Engineer: The surface this binder covers is rich in arginine, a stretch of strand and loop with a tyrosine and a leucine among the charges. It belongs to the urease accessory protein UreE from Alphaproteobacteria.

The target sequence is: MRRAISHAKNGEWPISKAVDGVTLDYEARHRRRYRLRTHEGEDVLLDLAEAVAMADGDGLRLEDNSWLVVKAGQEDLIEIMTDNPRHLARVAWHLGNRHLPAAINANRILIRPDHVIESMVVGLDARTRHVTEAFQPEHGAYHEHRDTPLSSVS

The starting minibinder, 68 residues long, is: MSEEEKLFDEIKKEMEKYGDHEKIRLLRDELENIRQNPPEYIVESLKSLLEDVKKAKKEIEEEERRRQ

Predicted starting complex, target first:
Amino acid sequence: MRRAISHAKNGEWPISKAVDGVTLDYEARHRRRYRLRTHEGEDVLLDLAEAVAMADGDGLRLEDNSWLVVKAGQEDLIEIMTDNPRHLARVAWHLGNRHLPAAINANRILIRPDHVIESMVVGLDARTRHVTEAFQPEHGAYHEHRDTPLSSVS
Amino acid sequence: MSEEEKLFDEIKKEMEKYGDHEKIRLLRDELENIRQNPPEYIVESLKSLLEDVKKAKKEIEEEERRRQ
Repeated sequence: MRRAISHAKNGEWPISKAVDGVTLDYEARHRRRYRLRTHEGEDVLLDLAEAVAMADGDGLRLEDNSWLVVKAGQEDLIEIMTDNPRHLARVAWHLGNRHLPAAINANRILIRPDHVIESMVVGLDARTRHVTEAFQPEHGAYHEHRDTPLSSVS
Repeated sequence: MSEEEKLFDEIKKEMEKYGDHEKIRLLRDELENIRQNPPEYIVESLKSLLEDVKKAKKEIEEEERRRQ
């Protein structure tokens, strides 16, 4: 079993040297050590020296110096919408106060499913529905380059 | 008990106090996956996971102190 021993951010590795890929959802992109199944059906041991937050287009380098490309997997998410931008911003503020990962766009917010948080959001008079998309949450403006897993789900 | 079995038991014990915390839950998921690794990697992986569990516990305790 080959080992993926290092990680490189999108734009910092030679994507033309990718020989295979892995599809990982949000939770899986925070693992340090895990048996992965590649697109070609190979089992690869993820074995990083430290935990990182992998993103779409990142590279995993194997011990033989070949590369796997990381693809962000689609997953079940909750889409949050409101009638106006100020209302949506208030919802985002409440989510931020709870340190929840959220993908924030002009017309909607995406979160991972969580019954307690969904109830809070509906109580703020927002609308919710399930969608299947890749989850790309906001990074804190100044919580910089620490590639630390977000601890917002309990 | 083999080294593997001792490490596995120690990690489970270390995870008990904060077992529902997100940081510990993620590490528990990794623990369950390690059983499927080739035998030559299991002990090394368990040793590094134990260190990560202890580190996560210290981080959780610091978070709890800040909130008090």

How do they meet?

Analyst: All structures and binding effects here are computed, and none comes from an experiment. The binder presents helices 2 and 3 and the loop between them. Its Asp29, Glu30 and Asp52 form salt bridges with the target's run of Arg31, Arg32 and Arg33, while its Tyr41 lies against target Arg3 and Leu45.

Engineer: The first round combines Lys23His in the binder's helix 2 with Asn37Leu in its loop. What happens?

Analyst: The pair ranks far lower than the start. Binder Lys23 has no consistent partner, and Asn37 only grazes target Arg35 and Leu45. The variant cannot be placed reliably on the target, and such sparse contacts don't explain why.

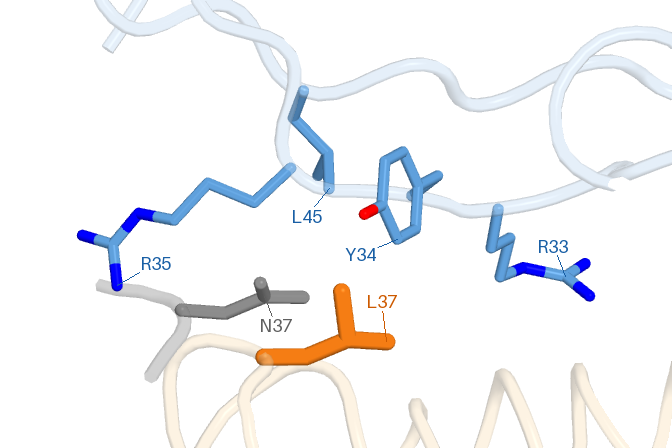
Asn37Leu is shown near target Arg33, Tyr34, Arg35 and Leu45, with the old side chain gray, the new one orange and target residues blue. Dashes in these pictures mark polar contacts in a single prediction; some don't hold up in repeat predictions, and the text doesn't count them.

Engineer: What about Ser48Val with Asp52Val, both in helix 3?

Analyst: They are predicted to be very harmful. Binder Ser48 hydrogen-bonds to target Arg33, and binder Asp52 forms salt bridges with target Arg32 and Arg33. Valine can do neither, which may be why no dependable binding arrangement emerges.

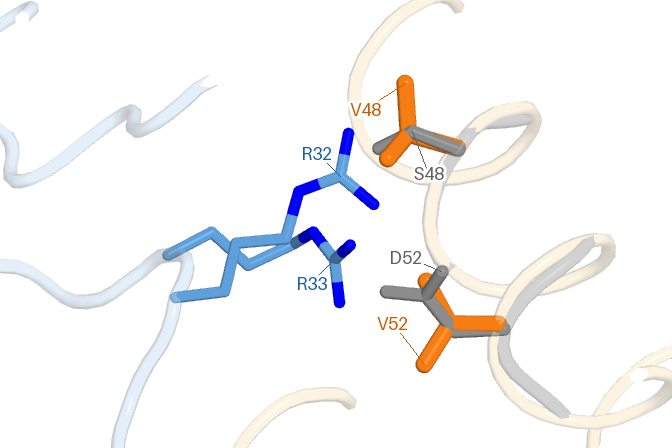
Ser48Val and Asp52Val are overlaid on the earlier pose beside target Arg32 and Arg33.

Engineer: And Asn33Asp with Gln36Thr, toward the end of helix 2?

Analyst: These are expected to hurt badly. Binder Asn33 rests against target Tyr34 and hydrogen-bonds to the backbone of target Arg35, a residue that binder Gln36 also engages. The variant's position is uncertain, and this round cannot separate the two replacements.

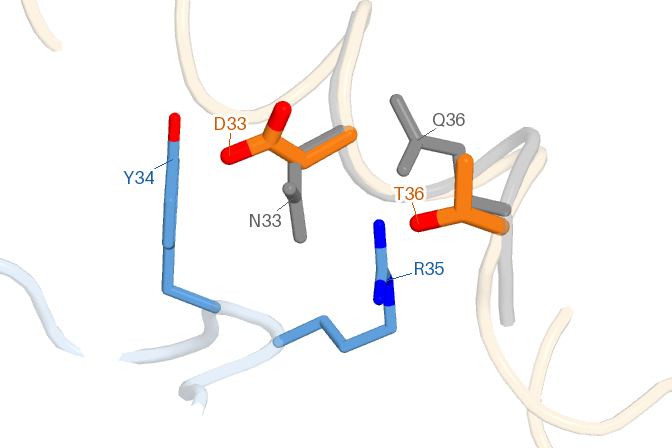
Asn33Asp and Gln36Thr are overlaid on the earlier pose beside target Tyr34 and Arg35.

Engineer: How do Lys23Tyr and Asp29Glu fare in the same helix?

Analyst: They rank much lower. Binder Asp29 pairs with target Arg31, while binder Lys23 has no regular contact, and the variant finds no convincing fit. Glutamate keeps the charge, so its extra length or the new tyrosine could be responsible.

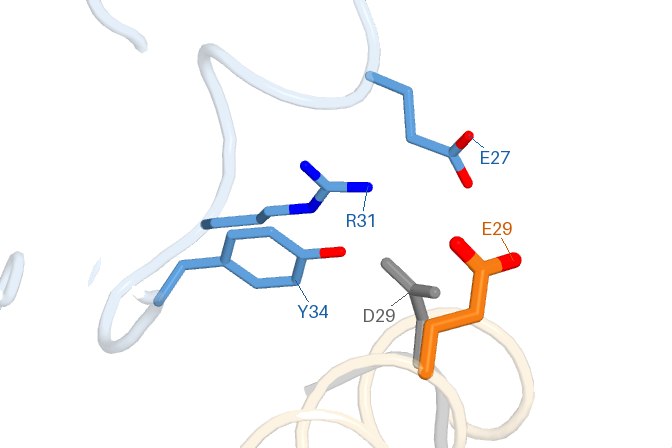
Asp29Glu is overlaid on the earlier pose near target Glu27, Arg31 and Tyr34.

Engineer: What do Leu49Gly and Asp52Pro do in helix 3?

Analyst: They are predicted to destabilize the complex severely. They remove the leucine lying against target Arg33 and the acid pairing with target Arg32 and Arg33, leaving the placement unresolved. Glycine and proline also tend to disrupt helices, so the binder's fold may suffer.

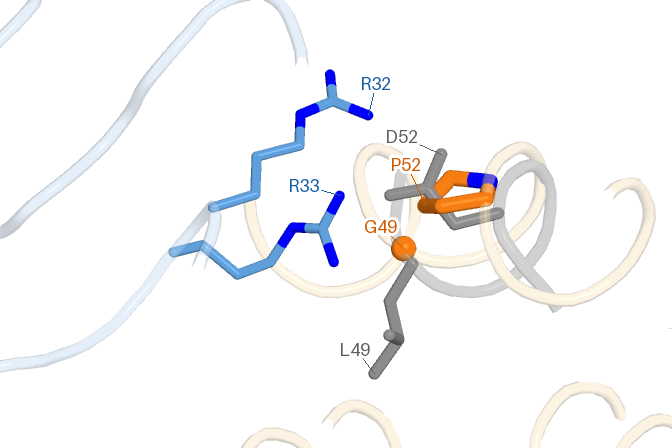
Leu49Gly and Asp52Pro are overlaid on the earlier pose beside target Arg32 and Arg33.

Engineer: What comes of Glu22Lys with Glu30Asp in helix 2?

Analyst: The result ranks far lower. Binder Glu22 only skims target Arg112, but binder Glu30 lies against target Arg31, hydrogen-bonds to the Arg32 backbone and pairs with Arg33. The variant has no trustworthy placement. Aspartate may be too short for that role, though adding lysine near a positive surface could also matter.

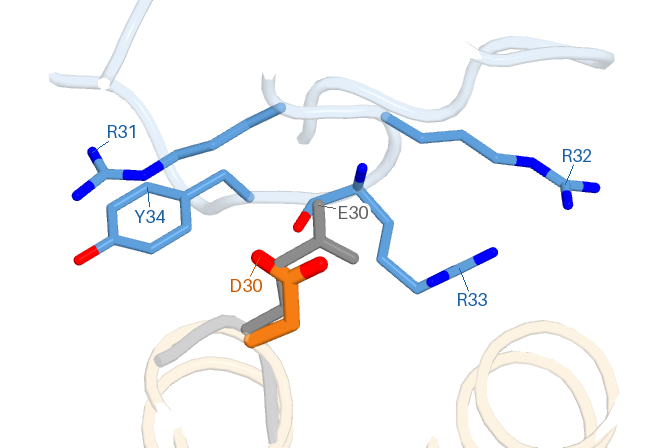
Glu30Asp is overlaid on the earlier pose among target Arg31, Arg32, Arg33 and Tyr34.

Engineer: And Leu49Asp by itself, in helix 3?

Analyst: It is predicted to be very harmful. Binder Leu49 sits against target Arg33, and with aspartate no clear docking remains. An acid beside arginine sounds attractive, but arginine also offers a hydrocarbon stem, and this position probably needs nonpolar bulk.

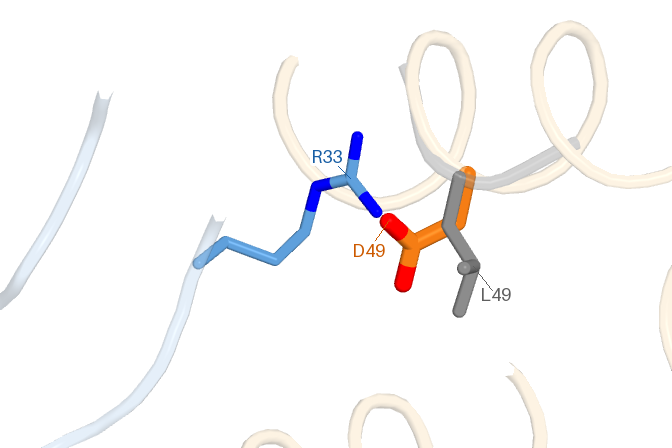
Leu49Asp is overlaid on the earlier pose beside target Arg33.

Engineer: How does Glu22Leu do in helix 2?

Analyst: It ranks lower, so the start remains the current lead. Binder Glu22 makes only glancing contact with target Arg112, and the leucine variant cannot be positioned with confidence. Losing a negative charge might matter, but the contacts don't settle it.

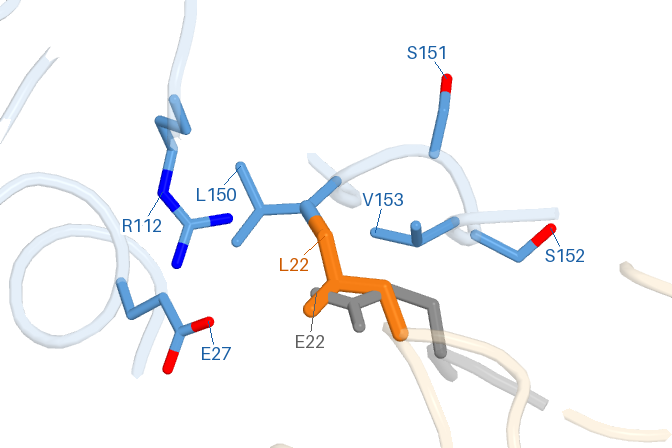
Glu22Leu is shown with target Glu27, Arg112 and Leu150 through Val153.

Engineer: What about Gln36Gly, at the end of helix 2?

Analyst: It is predicted to be helpful and becomes the current lead. Glutamine lies along target Arg35 and hydrogen-bonds to it, whereas glycine bonds through its backbone. The binder shifts, and its Asn37 and the backbone of its Asn33 gain hydrogen bonds to that arginine, while its Glu30 loses the bond to the target's Arg32 backbone. Removing the side chain may let this end settle more snugly.

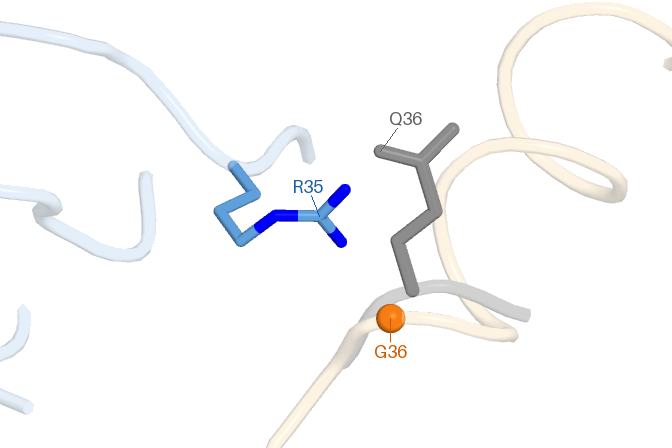
Gln36Gly is shown beside target Arg35.

Engineer: From there, what happens with Gly36Gln plus Asp52Gln in helix 3?

Analyst: The pair is expected to hurt a great deal. It gives up the glycine bonded to target Arg35 and the charge facing target Arg32 and Arg33, and the docking becomes uncertain. The reversal undoes a gain, and the missing salt bridges plausibly add to the cost.

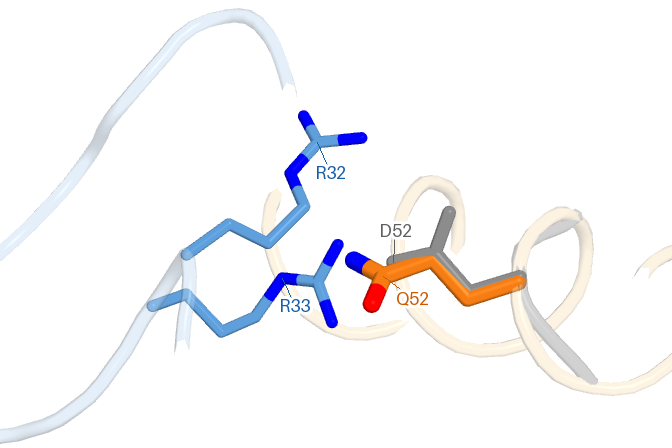
Asp52Gln is overlaid on the earlier pose beside target Arg32 and Arg33.

Engineer: How does Leu26Phe fare in helix 2?

Analyst: It is predicted to stabilize the complex and is carried forward with Gly36. Leucine touches target Glu27, while phenylalanine also reaches target His30 and Arg31 and bonds to that arginine through its backbone. The broader ring probably covers this patch better. Elsewhere, binder Glu44 gains a salt bridge with target Arg3.

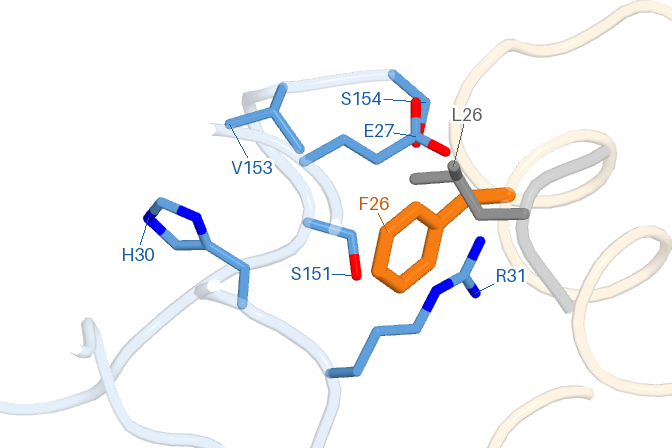
Leu26Phe is shown with target Glu27, His30 and Arg31.

Engineer: What does Asn33Asp do alone in helix 2?

Analyst: It ranks far below the current lead. Binder Asn33 nestles against target Tyr34 and Arg35 and hydrogen-bonds to the latter's backbone, while the aspartate variant has no reliable fit. The shapes are similar, so the likely problem is the lost hydrogen-bond donor or a charge placed against the backbone.

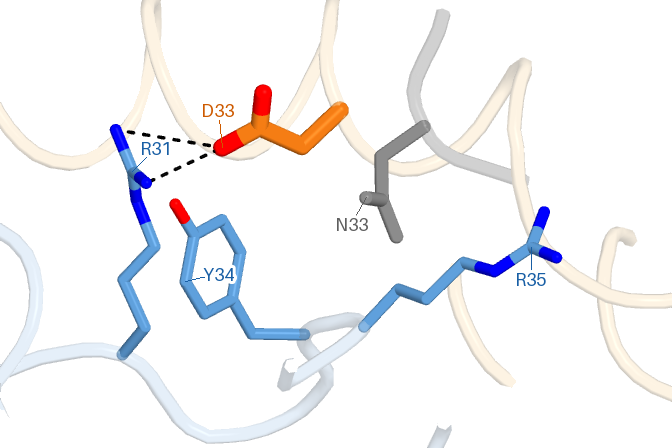
Asn33Asp is shown with target Arg31, Tyr34 and Arg35.

Engineer: And Phe26Tyr with Glu30Gln, a helical turn apart?

Analyst: They are predicted to be strongly harmful. In a shifted pose, the tyrosine keeps target Glu27 and hydrogen-bonds to target Arg112 but leaves His30 and Arg31. The glutamine touches target Tyr34, as the glutamate does in the current lead, and adds Arg31. Binder Tyr41 gains a hydrogen bond to target Arg3, but binder Glu44 and Ser48 lose their links to target Arg3 and Arg33, respectively. Either the added hydroxyl or the lost charge could drive this.

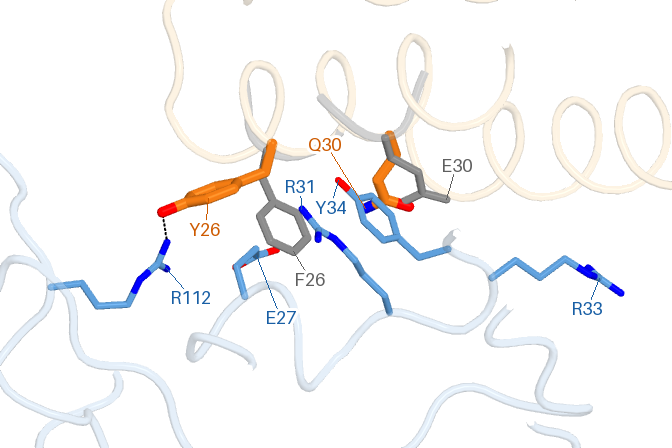
Phe26Tyr and Glu30Gln are shown near target Glu27, Arg31, Tyr34 and Arg112, with the old binder overlaid on the new pose.

Engineer: What about Asn37Phe in the loop with Glu44Gln in helix 3?

Analyst: The pair ranks higher, and both enter the current lead. The asparagine's hydrogen bond to target Arg35 gives way to a ring lying against target Arg33, Tyr34, Arg35 and Leu45, though binder Asn33 loses some contact with Arg35. Glutamine gives up the salt bridge to target Arg3 but removes a like charge near target Asp47. Wider packing and reduced repulsion could both contribute.

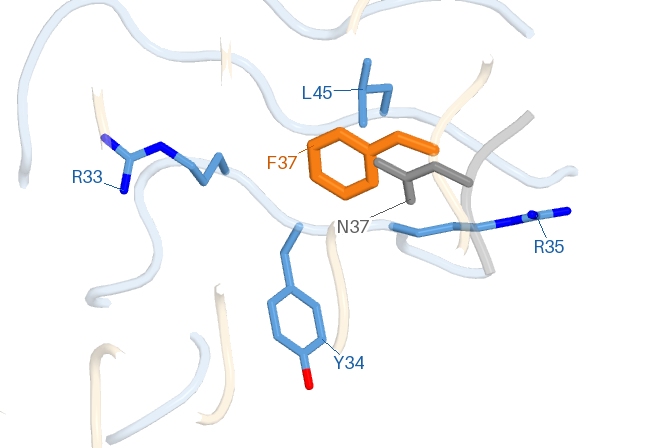
Asn37Phe is shown with target Arg33, Tyr34, Arg35 and Leu45.

Engineer: How do Glu22Pro and Phe26Leu do in helix 2?

Analyst: They are expected to help, and both are kept. Binder position 22 trades packing and a hydrogen bond at target Ser151 for packing against target Ser154. The restored leucine keeps target His30, leaves Glu27 and Arg31, and meets Leu150, while binder Glu30 gains packing on target Arg33. Proline may suit this early part of the helix, but the paired change cannot show that leucine beats phenylalanine.

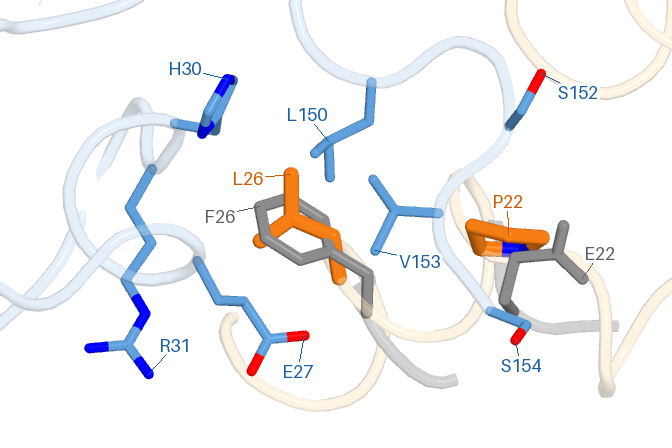
Glu22Pro and Phe26Leu are shown with target Glu27, His30, Arg31, Leu150 and Ser154.

Engineer: What happens with Asn33Gln in that helix?

Analyst: It is predicted to destabilize the complex greatly. Glutamine still touches target Tyr34 but loses asparagine's packing against target Arg35 and its bond to that backbone. Binder Phe37 also loses contact with that arginine. The amide is unchanged, so its reach appears to be critical.

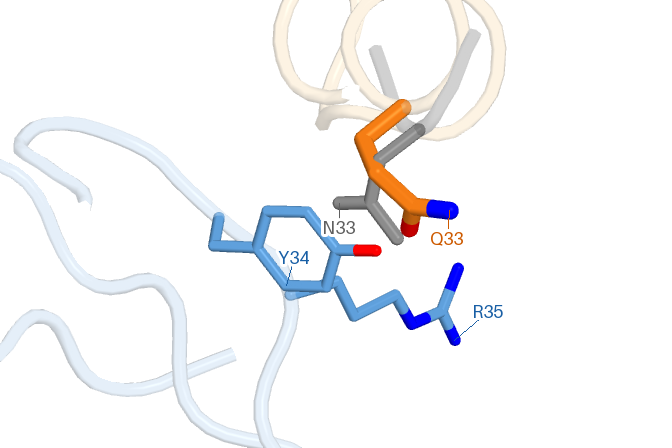
Asn33Gln is shown beside target Tyr34 and Arg35.

Engineer: And Phe37Ser in the loop?

Analyst: That replacement ranks much lower. Serine is too small to span target Arg33, Tyr34, Arg35 and Leu45 as the ring does, and no well-defined complex emerges. This suggests that the current lead depends on the ring's packing.

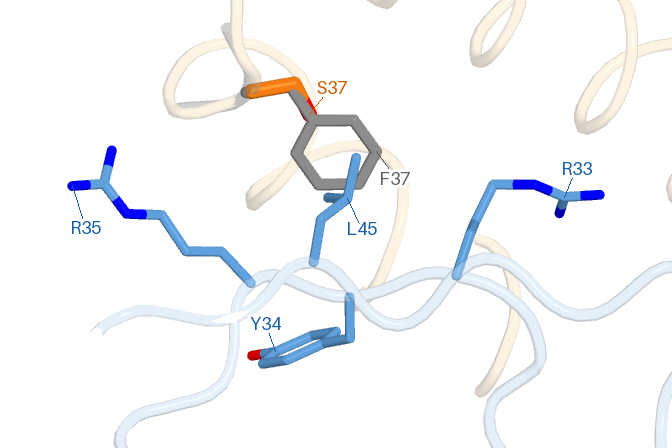
Phe37Ser is overlaid on the earlier pose near target Arg33, Tyr34, Arg35 and Leu45.

Engineer: What about Phe37Tyr at the same spot?

Analyst: It is predicted to be harmless, ranking about level, so phenylalanine stays. Tyrosine retains the packing against target Tyr34, Arg35 and Leu45 and adds a hydrogen bond to the Tyr34 backbone. Both it and binder Ile34 lose touch with target Arg33, while binder Ser48 gains a bond to target Arg32. The gains and losses seem to cancel.

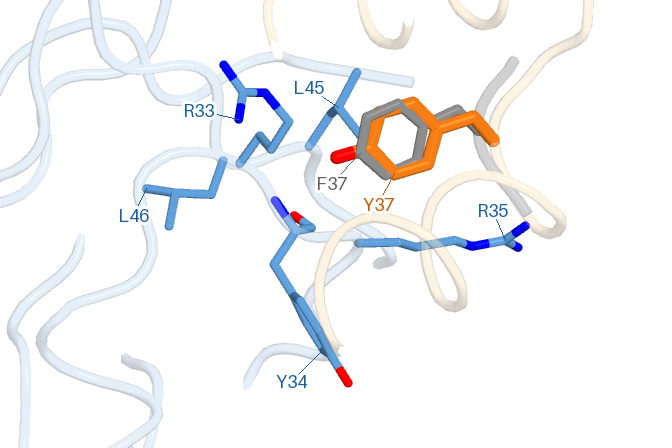
Phe37Tyr is shown with target Arg33, Tyr34, Arg35, Leu45 and Leu46.

Engineer: How does Leu26Ile fare in helix 2?

Analyst: It is expected to make little difference, and leucine stays. Isoleucine keeps the contacts with target His30 and Leu150 and adds Glu27 and Arg31. Either nonpolar shape apparently serves, and touching more residues does not guarantee a higher rank.

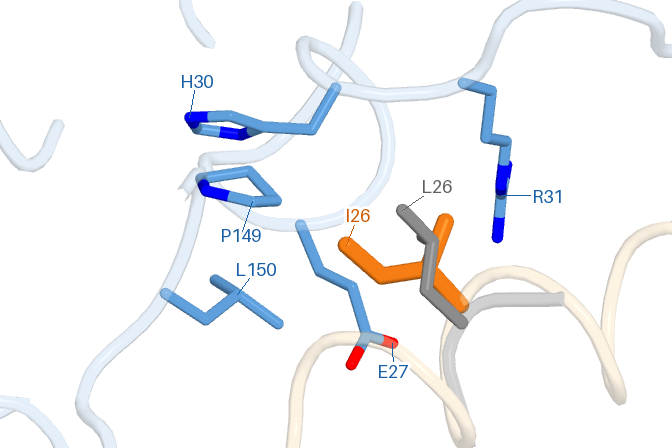
Leu26Ile is shown with target Glu27, His30, Arg31, Pro149 and Leu150.

Engineer: Which design comes out best overall?

Analyst: The one carrying Glu22Pro, Gln36Gly, Asn37Phe and Glu44Gln, with position 26 back at leucine. It ranks far higher than the start, and its interface is predicted with confidence.

Its sequence is: MSEEEKLFDEIKKEMEKYGDHPKIRLLRDELENIRGFPPEYIVQSLKSLLEDVKKAKKEIEEEERRRQ

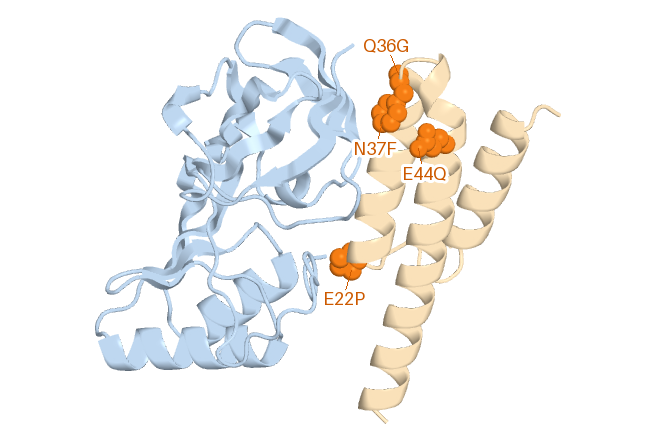
The whole final complex is shown with the target pale blue, the binder pale orange and the side chains that differ from the start as orange spheres.

Engineer: So what does this target want from a binder?

Analyst: The predictions favor acids facing the target's Arg31, Arg32 and Arg33, supplied by binder Asp29, Glu30 and Asp52, with a hydrogen bond from Ser48. Changes at those positions all rank far lower, though each comes paired with another replacement. The predictions also favor packing: binder Leu49 against target Arg33, a nonpolar side chain at binder position 26 beside target His30, and phenylalanine or tyrosine at binder position 37 over target Tyr34, Arg35 and Leu45.

Beside target Arg35, they favor a binder with glycine at 36 and asparagine at 33, where both length and hydrogen bonding seem to count. Binder Pro22 and Gln44 are supported only as members of their pairs. The predictions argue against aspartate or glutamine at binder position 33, shrinking the ring at 37, and helix breakers at 49 and 52. They also disfavor an acid in place of Leu49, even on a surface this rich in arginine.